Substitutions in a minibinder against a bacterial thioesterase

The target was a thioesterase from the Bacteroidota/Chlorobiota group. The site in question combined an exposed strand with neighbouring helices and loops, and the binder was a 68-residue miniprotein.

Target sequence: MKVNLNKSQLTLKNKFLNPFTFSLYVFLNVPMVWFSGMKVLKLSKNNCIVHLPFKWYYRWQNMNPFKSMYFAVQCMGAEISTASLVSLAITGVHPSIAFIVTSMSSKYFKKATGNVSFTCNDGEAVFNAVEKAKSSNDGVEVKIKTTGTLDDGTIVSEFYFTWSLKQRKN

Starting binder sequence: GLTEDEDYITNKLEVKDKDGNVVMTIVGVFDKKERTLDVEVKQYDPDYAPYMSFFLFEAVAPFEGLLH

Folding the sequences together gives this model.
Amino acid sequence: MKVNLNKSQLTLKNKFLNPFTFSLYVFLNVPMVWFSGMKVLKLSKNNCIVHLPFKWYYRWQNMNPFKSMYFAVQCMGAEISTASLVSLAITGVHPSIAFIVTSMSSKYFKKATGNVSFTCNDGEAVFNAVEKAKSSNDGVEVKIKTTGTLDDGTIVSEFYFTWSLKQRKN
Amino acid sequence: GLTEDEDYITNKLEVKDKDGNVVMTIVGVFDKKERTLDVEVKQYDPDYAPYMSFFLFEAVAPFEGLLH
Repeated sequence: MKVNLNKSQLTLKNKFLNPFTFSLYVFLNVPMVWFSGMKVLKLSKNNCIVHLPFKWYYRWQNMNPFKSMYFAVQCMGAEISTASLVSLAITGVHPSIAFIVTSMSSKYFKKATGNVSFTCNDGEAVFNAVEKAKSSNDGVEVKIKTTGTLDDGTIVSEFYFTWSLKQRKN
Repeated sequence: GLTEDEDYITNKLEVKDKDGNVVMTIVGVFDKKERTLDVEVKQYDPDYAPYMSFFLFEAVAPFEGLLH
């Protein structure tokens, strides 16, 4: 499926990729994400990469009692890496589509001892699911994967999120 | 509640509404040999979705120090 981003989607993409506008948005709306120092490094129709810092004061802000990155902080990054794709895909779409996480699973392989990036490469599946949701009042679920890696590429965690997409009722 | 056998430590939480209906389940399974943690969260009532991270924290807290 070929999908070009519409004007509203391009605006959302640019807002998320700009560190200032993203930081202001999360400061006002999701303070825990703001406190973590999270950034969106890439957002396209194909993928999203989110970065969680674990250096300088962010090491203290994001640590667990064992001095590695707290599982809840990783979960926030993982969720945002998938939620950003879903948000991108539903923005400016008619009819309006509501979205919510219905389940998640995670696997933690190693202590996260440095910066962690979450990469979700399932943009095609998300955009396809939105097209299905536009065609029917029945809800559509999509299960997508995001992987947490250290700067050297070491995999520390892996998440699946199931997103439910459904036309909003007027 | 925590349970343990030779190979695994499991923490399972069920969140119930005031009428006793299960609205969310969280299961954490730690593999003692691999020293990896698997966590699954399912929610059955969208009104409880905002609380998922709180209950996730409660379910995984026993395992925070056990990874490599």

All structures and binding effects described here were computed, not measured. Each design was made from the best one so far, called the baseline, and every substitution was in the binder.

1. L67D put an acidic side chain in place of a leucine in the binder's C-terminal loop. The starting design could not be placed reliably on the target, so L67 had no assignable contacts. According to the prediction, the variant bound worse than the baseline, and it was dropped. It had no reliable placement either, leaving no contacts to explain the difference.

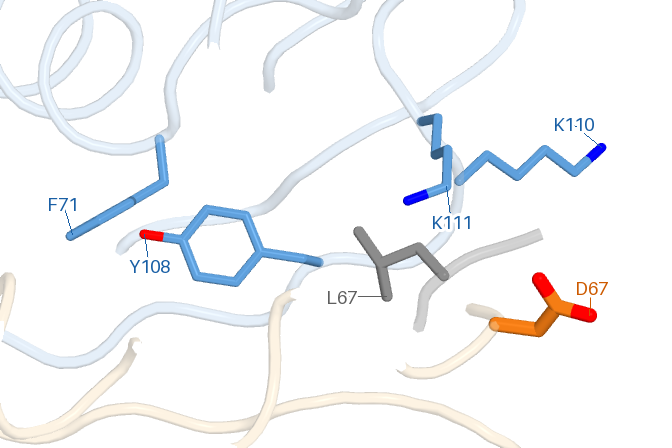
L67D near target F71, Y108, K110 and K111, with the old side chain in gray, the new one in orange and target residues in blue. Only one of the repeated predictions is pictured each time, with dashes for its possible hydrogen bonds; the text counts only contacts that most of the models share.

2. K42Q+S53H removed a positive charge from the binder's fourth strand and put an imidazole ring on its first helix. Neither original residue had a defined partner. As a result of the pair, predicted affinity was gained, and this became the baseline. The binder now had a discernible position, with Q42 grazing target T102 and S103, while H53 made no consistent contact. Such sparse contacts did not explain the gain, and neither substitution could be credited alone.

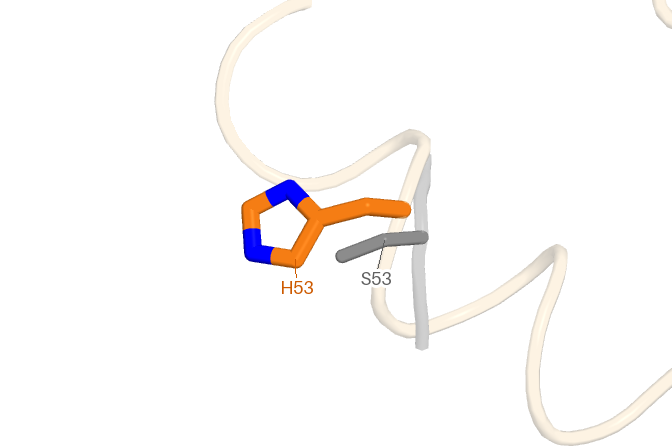
S53H, with no target residue near enough to be drawn.

3. V60L lengthened a helix residue that rested against target F71. When it was introduced into the baseline, modelled binding was greatly improved, and the substitution was kept. L60 still lay against F71, while binder F57 picked up target M32 and V73, and binder L56 lost target M104. Leucine reaches farther than valine and, lacking a beta branch, suits a helix better, so it may have seated the helix more favorably on this hydrophobic surface.

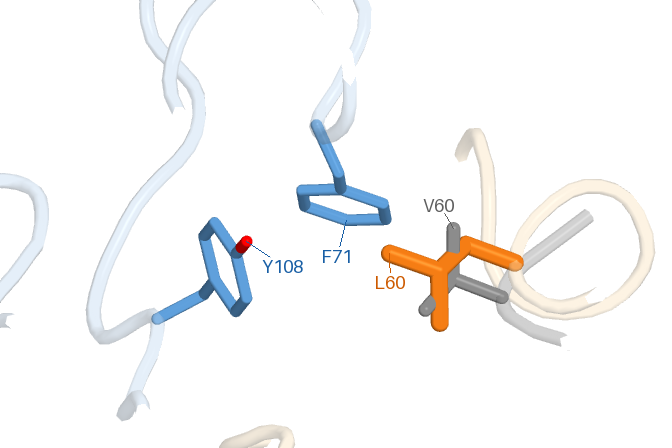
V60L beside target F71 and Y108.

4. F63L+E64W changed the end of the helix and the following loop. F63 only brushed target F71, whereas E64 lay against target N64, F66, Y70 and F71 and hydrogen-bonded to N64 and the F71 backbone. Against the baseline, the pair was predicted to be far weaker, and it was discarded. No dependable binding geometry remained. A bulky indole probably could not replace the glutamate's hydrogen bonds, though F63L may have contributed too.

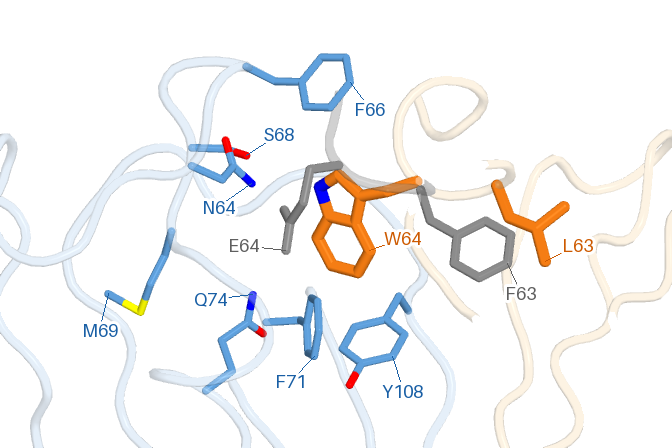
F63L+E64W among target residues including N64, F66, M69 and F71.

5. F54D+F63Y made two helix phenylalanines more polar. F54 had no persistent target contact, and F63 just reached target F71. Evaluating the pair suggested essentially unchanged binding, so the baseline stayed. D54 grazed target M32, and Y63 grazed F71. Both positions were probably peripheral enough for a charge or hydroxyl to remain in water.

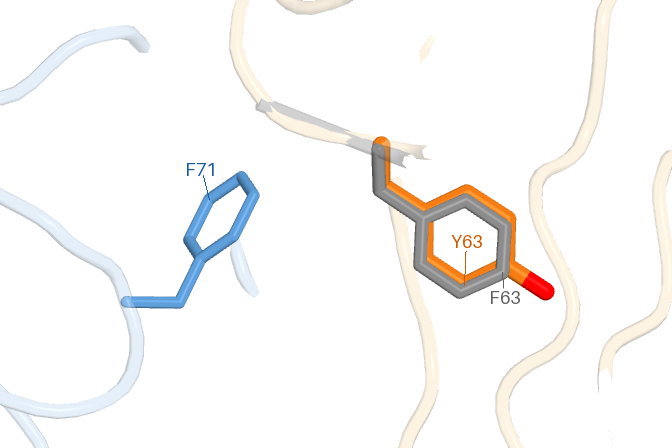
F63Y next to target F71.

6. D38Y replaced a fourth-strand aspartate that lay against target K107. According to the prediction, the variant bound about as well as the baseline, and it was not adopted. Y38 leaned on the same lysine. The negative charge was apparently dispensable, despite its positively charged neighbour.

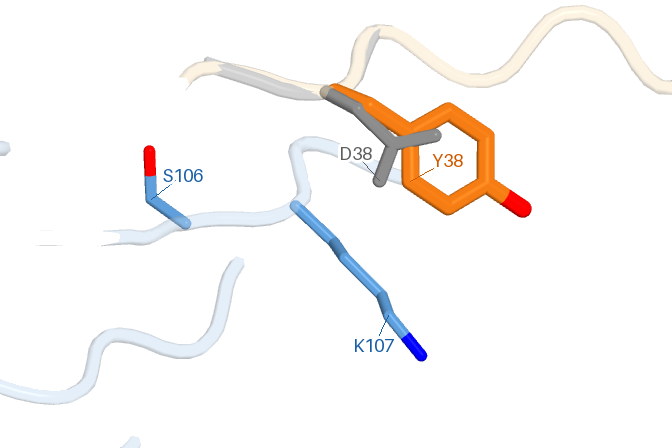
D38Y alongside target S106 and K107.

7. F57L shrank a helix side chain that touched target M32, Y70, A72 and V73. Predicted affinity was neither gained nor lost to any clear degree, and F57 stayed. L57 kept Y70 and A72 but gave up the other two, suggesting that the retained pair supplied most of the useful packing.

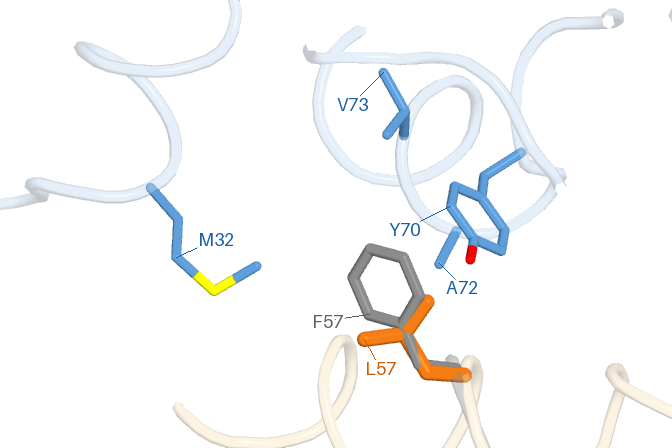
F57L with target M32, Y70, A72 and V73.

8. E40Q neutralized a strand glutamate that sat against target S105. With it in the baseline, computed binding was left essentially unchanged, and it was not carried forward. Q40 made the same contact, as might be expected of a similarly shaped side chain beside an uncharged serine.

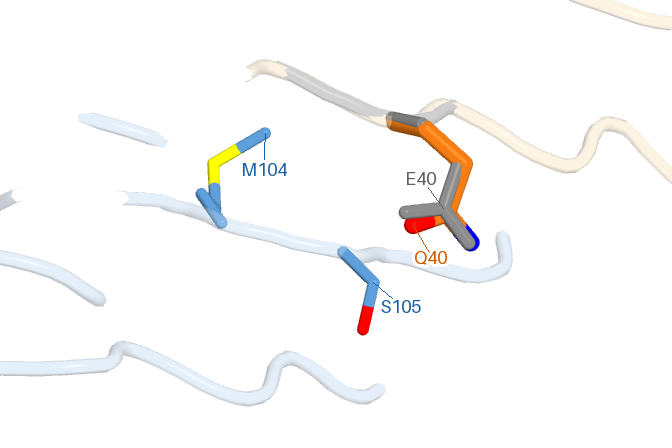
E40Q opposite target M104 and S105.

9. L60Y placed an aromatic ring at the helix position that met target F71. Compared with the baseline, predicted binding was far weaker, so L60 remained. The variant could not be positioned with confidence. Tyrosine was plausibly too long, rigid or polar for the space, whatever the general appeal of pairing two aromatic rings.

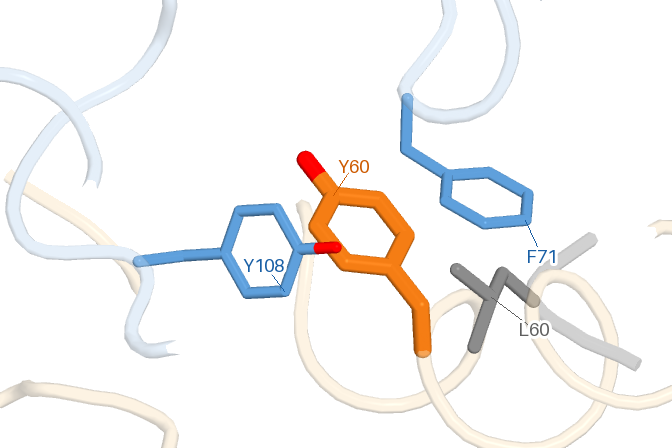
L60Y beside target F71 and Y108.

10. Q43L made a fourth-strand residue hydrophobic. Q43 had hydrogen-bonded to the backbone of target V101, and it both touched target T102 and paired with it backbone to backbone. Modelling suggested better binding, and this became the baseline. L43 lost the V101 bond but kept both T102 interactions, while binder H53 gained contact with target E79. Leucine may have been cheaper to shield from water than an amide, or may have shifted the binder a little, but the contacts did not settle which.

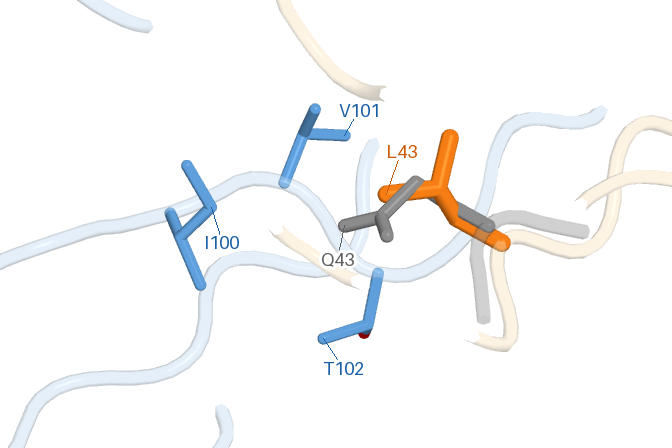
Q43L near target I100, V101 and T102.

11. F57M offered a flexible thioether in place of the ring that met target M32, Y70, A72 and V73. According to the prediction, the variant bound much like the baseline, which was retained. Like leucine, M57 held only Y70 and A72. Binder H53 also stopped packing against target E79, so that contact seemed to matter little by itself.

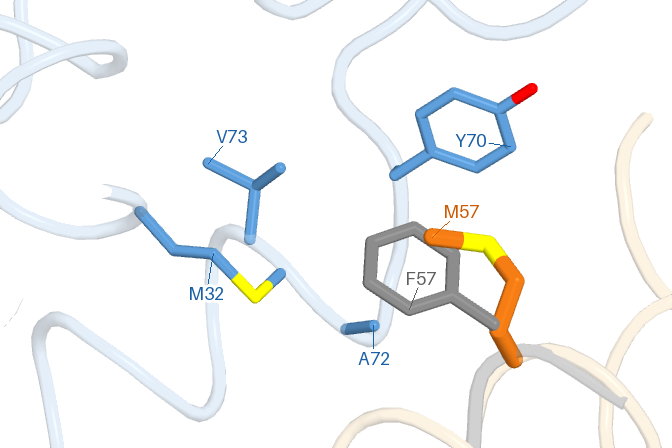
F57M with target M32, Y70, A72 and V73.

12. D38S shortened the strand residue resting on target K107. It brought no clear gain or loss of predicted affinity and was not kept. S38 only skimmed target S106 and K107, but binder E34 formed a salt bridge with K107 and binder T36 moved against it. The packing of binder H53 on target E79 was lost. The lysine's new partners may have compensated, although the tolerance of tyrosine also pointed to an undemanding position.

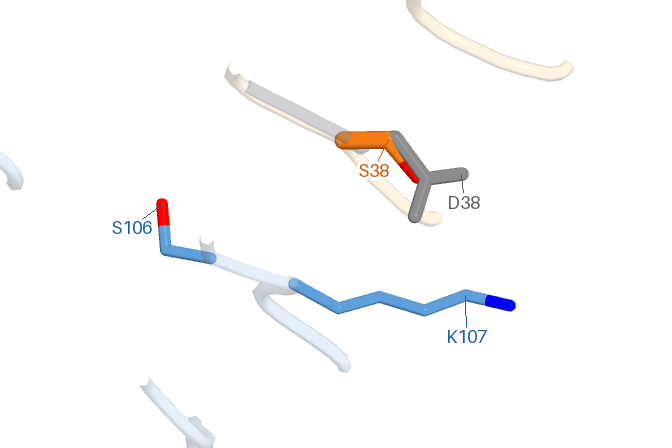
D38S alongside target S106 and K107.

13. L56E+E64S charged a helix residue touching target C75 and shortened the glutamate that engaged target N64, F66, Y70 and F71. When the pair was introduced, modelled binding was greatly weakened, and the baseline stood. E56 still met C75, but S64 reached only F66 and made neither hydrogen bond. Binder P46 lost target I100 and binder F57 lost target M32, although binder D38 gained a salt bridge to target K107. The missing hydrogen bonds, a charge against a fairly nonpolar cysteine, or both could have been responsible.

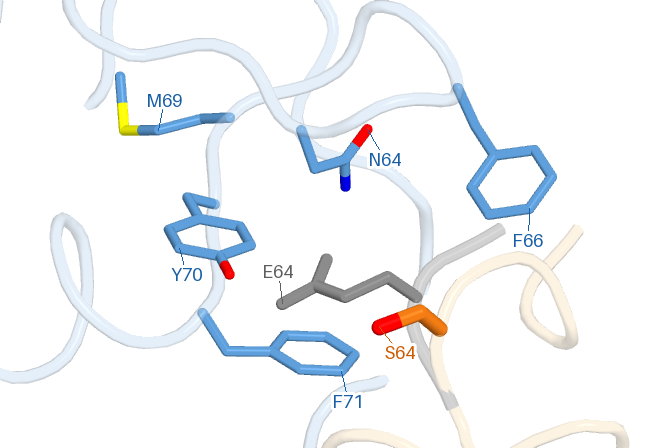
E64S among target N64, F66, M69, Y70 and F71.

14. H53I+F63V put two beta-branched residues in the helix. By now H53 lay against target C75, M76 and E79 and hydrogen-bonded to E79, while F63 lightly touched target F71. Relative to the baseline, the pair was computed to be far weaker and was set aside. The complex had no trustworthy arrangement. Losing the histidine's fit and polarity was a plausible cause, but a less stable helix was another, and the two substitutions were not tested separately.

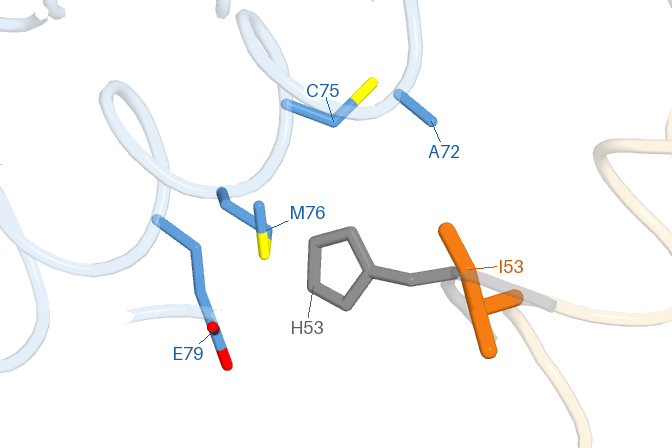
H53I facing target A72, C75, M76 and E79.

15. F57Y added a hydroxyl to the ring lying on target M32, Y70, A72 and V73. The calculation suggested about the same binding, so F57 was retained. Y57 kept all but V73, and binder H53 no longer packed against target E79. Leucine, methionine and tyrosine had each preserved contact with Y70 and A72, which probably explained their similar behavior.

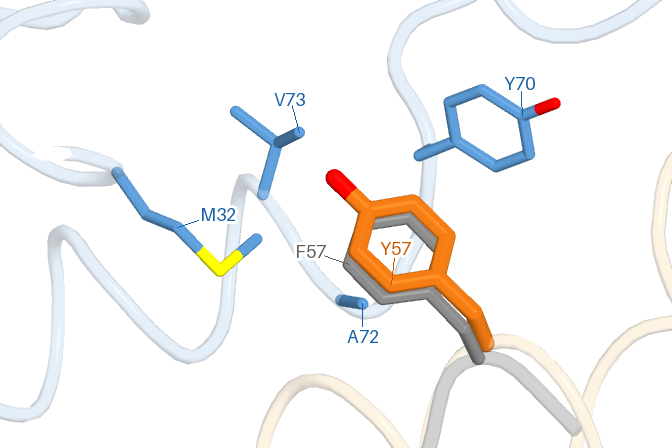
F57Y with target M32, Y70, A72 and V73.

16. L60I exchanged the leucine on target F71 for its isomer. According to the prediction, the variant bound far worse than the baseline, and it was dropped. I60 still touched F71, but binder H53 lost its packing on target C75, M76 and E79. Isoleucine shares valine's beta branch, so branching here may have altered how the helix sat, with effects two turns away. Hydrophobicity and volume alone did not seem sufficient.

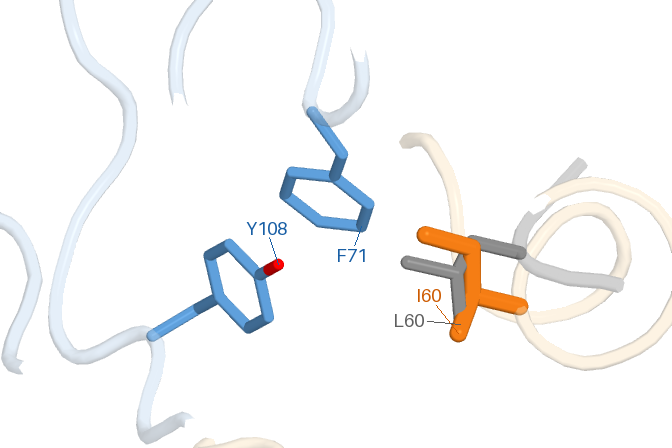
L60I beside target F71 and Y108.

17. V39N+P46L altered both strand and helix. V39 paired through its backbone with target S106 and leaned on target Y108, while P46 rested on target I100. As a result of the pair, a great deal of predicted affinity was lost, and neither substitution was kept. No reliable docking remained. Asparagine is more polar and a poorer strand former than valine, and replacing proline could have reshaped the start of the helix, so either might have done the damage.

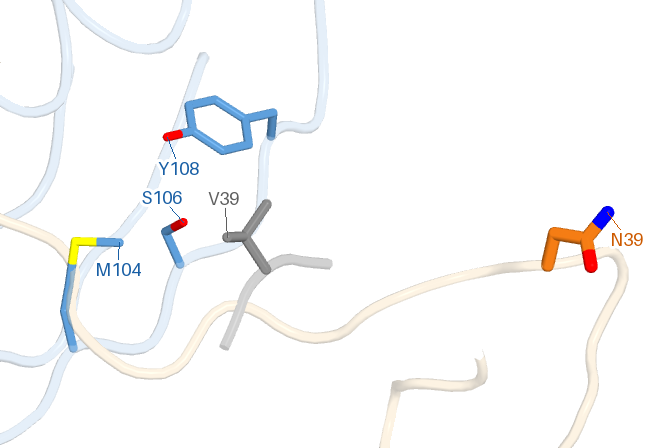
V39N, laid onto the earlier design's pose, with target M104, S106 and Y108.

18. L37I+E64Y changed a strand leucine that touched target F71 and Y108 and paired with the Y108 backbone, along with the glutamate hydrogen-bonded to target N64 and F71. With both introduced, predicted binding was sharply weakened, and the baseline was kept. I37 preserved the leucine's contacts, whereas Y64 touched only target F66 and F71, without hydrogen bonds. Binder E40, H53 and F57 lost their packing on target S105, E79 and M32, respectively. Binder D38 gained a salt bridge to target K107, and binder L60 reached target Y108. The lost bonds made E64Y the likelier cause, without clearing L37I.

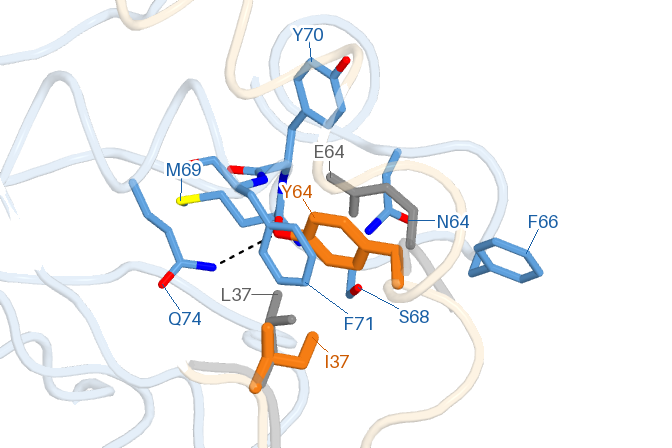
L37I+E64Y with target residues including N64, F66, Y70 and F71.

19. H68W enlarged the binder's C-terminal residue, which only grazed target K110 and K111. Against the baseline, predicted binding was far weaker, and H68 stayed. The variant had no well-defined position on the target. The indole may have crowded the nearby loops, but the histidine's faint contacts did not account for so large an effect.

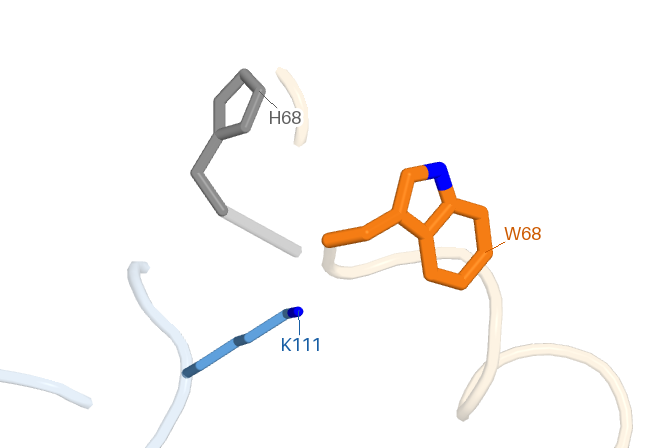
H68W near target K111.

The best overall was design 10, carrying K42Q+Q43L+S53H+V60L. It was predicted to bind far better than the start, with a confidently modelled interface.

Final binder sequence: GLTEDEDYITNKLEVKDKDGNVVMTIVGVFDKKERTLDVEVQLYDPDYAPYMHFFLFEALAPFEGLLH

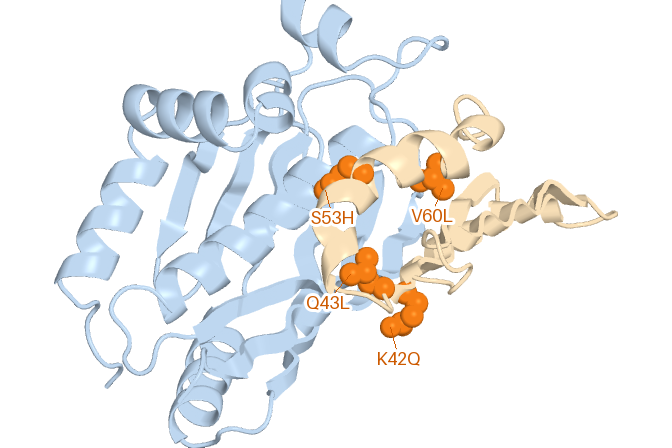
The whole final complex, with the target in pale blue, the binder in pale orange and the side chains that differ from the start as orange spheres.

For this target, the predictions favored a binder that paired a strand with the target's strand and laid a helix over the adjoining hydrophobic surface. Binder L37, V39, V41 and L43 made backbone hydrogen bonds to target Y108, S106, M104 and T102, respectively. All four had nonpolar side chains, and leucine was preferred to glutamine at 43. The intervening binder positions 38 and 40 did not need their charges.

On the binder's helix, the clearest preference was for leucine at 60 against target F71, where valine, isoleucine and tyrosine all fared far worse. Position 57 accepted any of the sizeable, mostly hydrophobic side chains tried, all reaching target Y70 and A72, while 54 and 63 tolerated F54D+F63Y. Beyond the helix, the predictions favored glutamate at 64, hydrogen-bonded to target N64 and the F71 backbone. Every design replacing it did far worse, though each carried a second substitution. The same caution applied to keeping binder V39, P46, H53 and L56. At the tail, binder L67 nestled against target F71, Y108, K110 and K111, and the predictions argued against aspartate there or tryptophan at 68.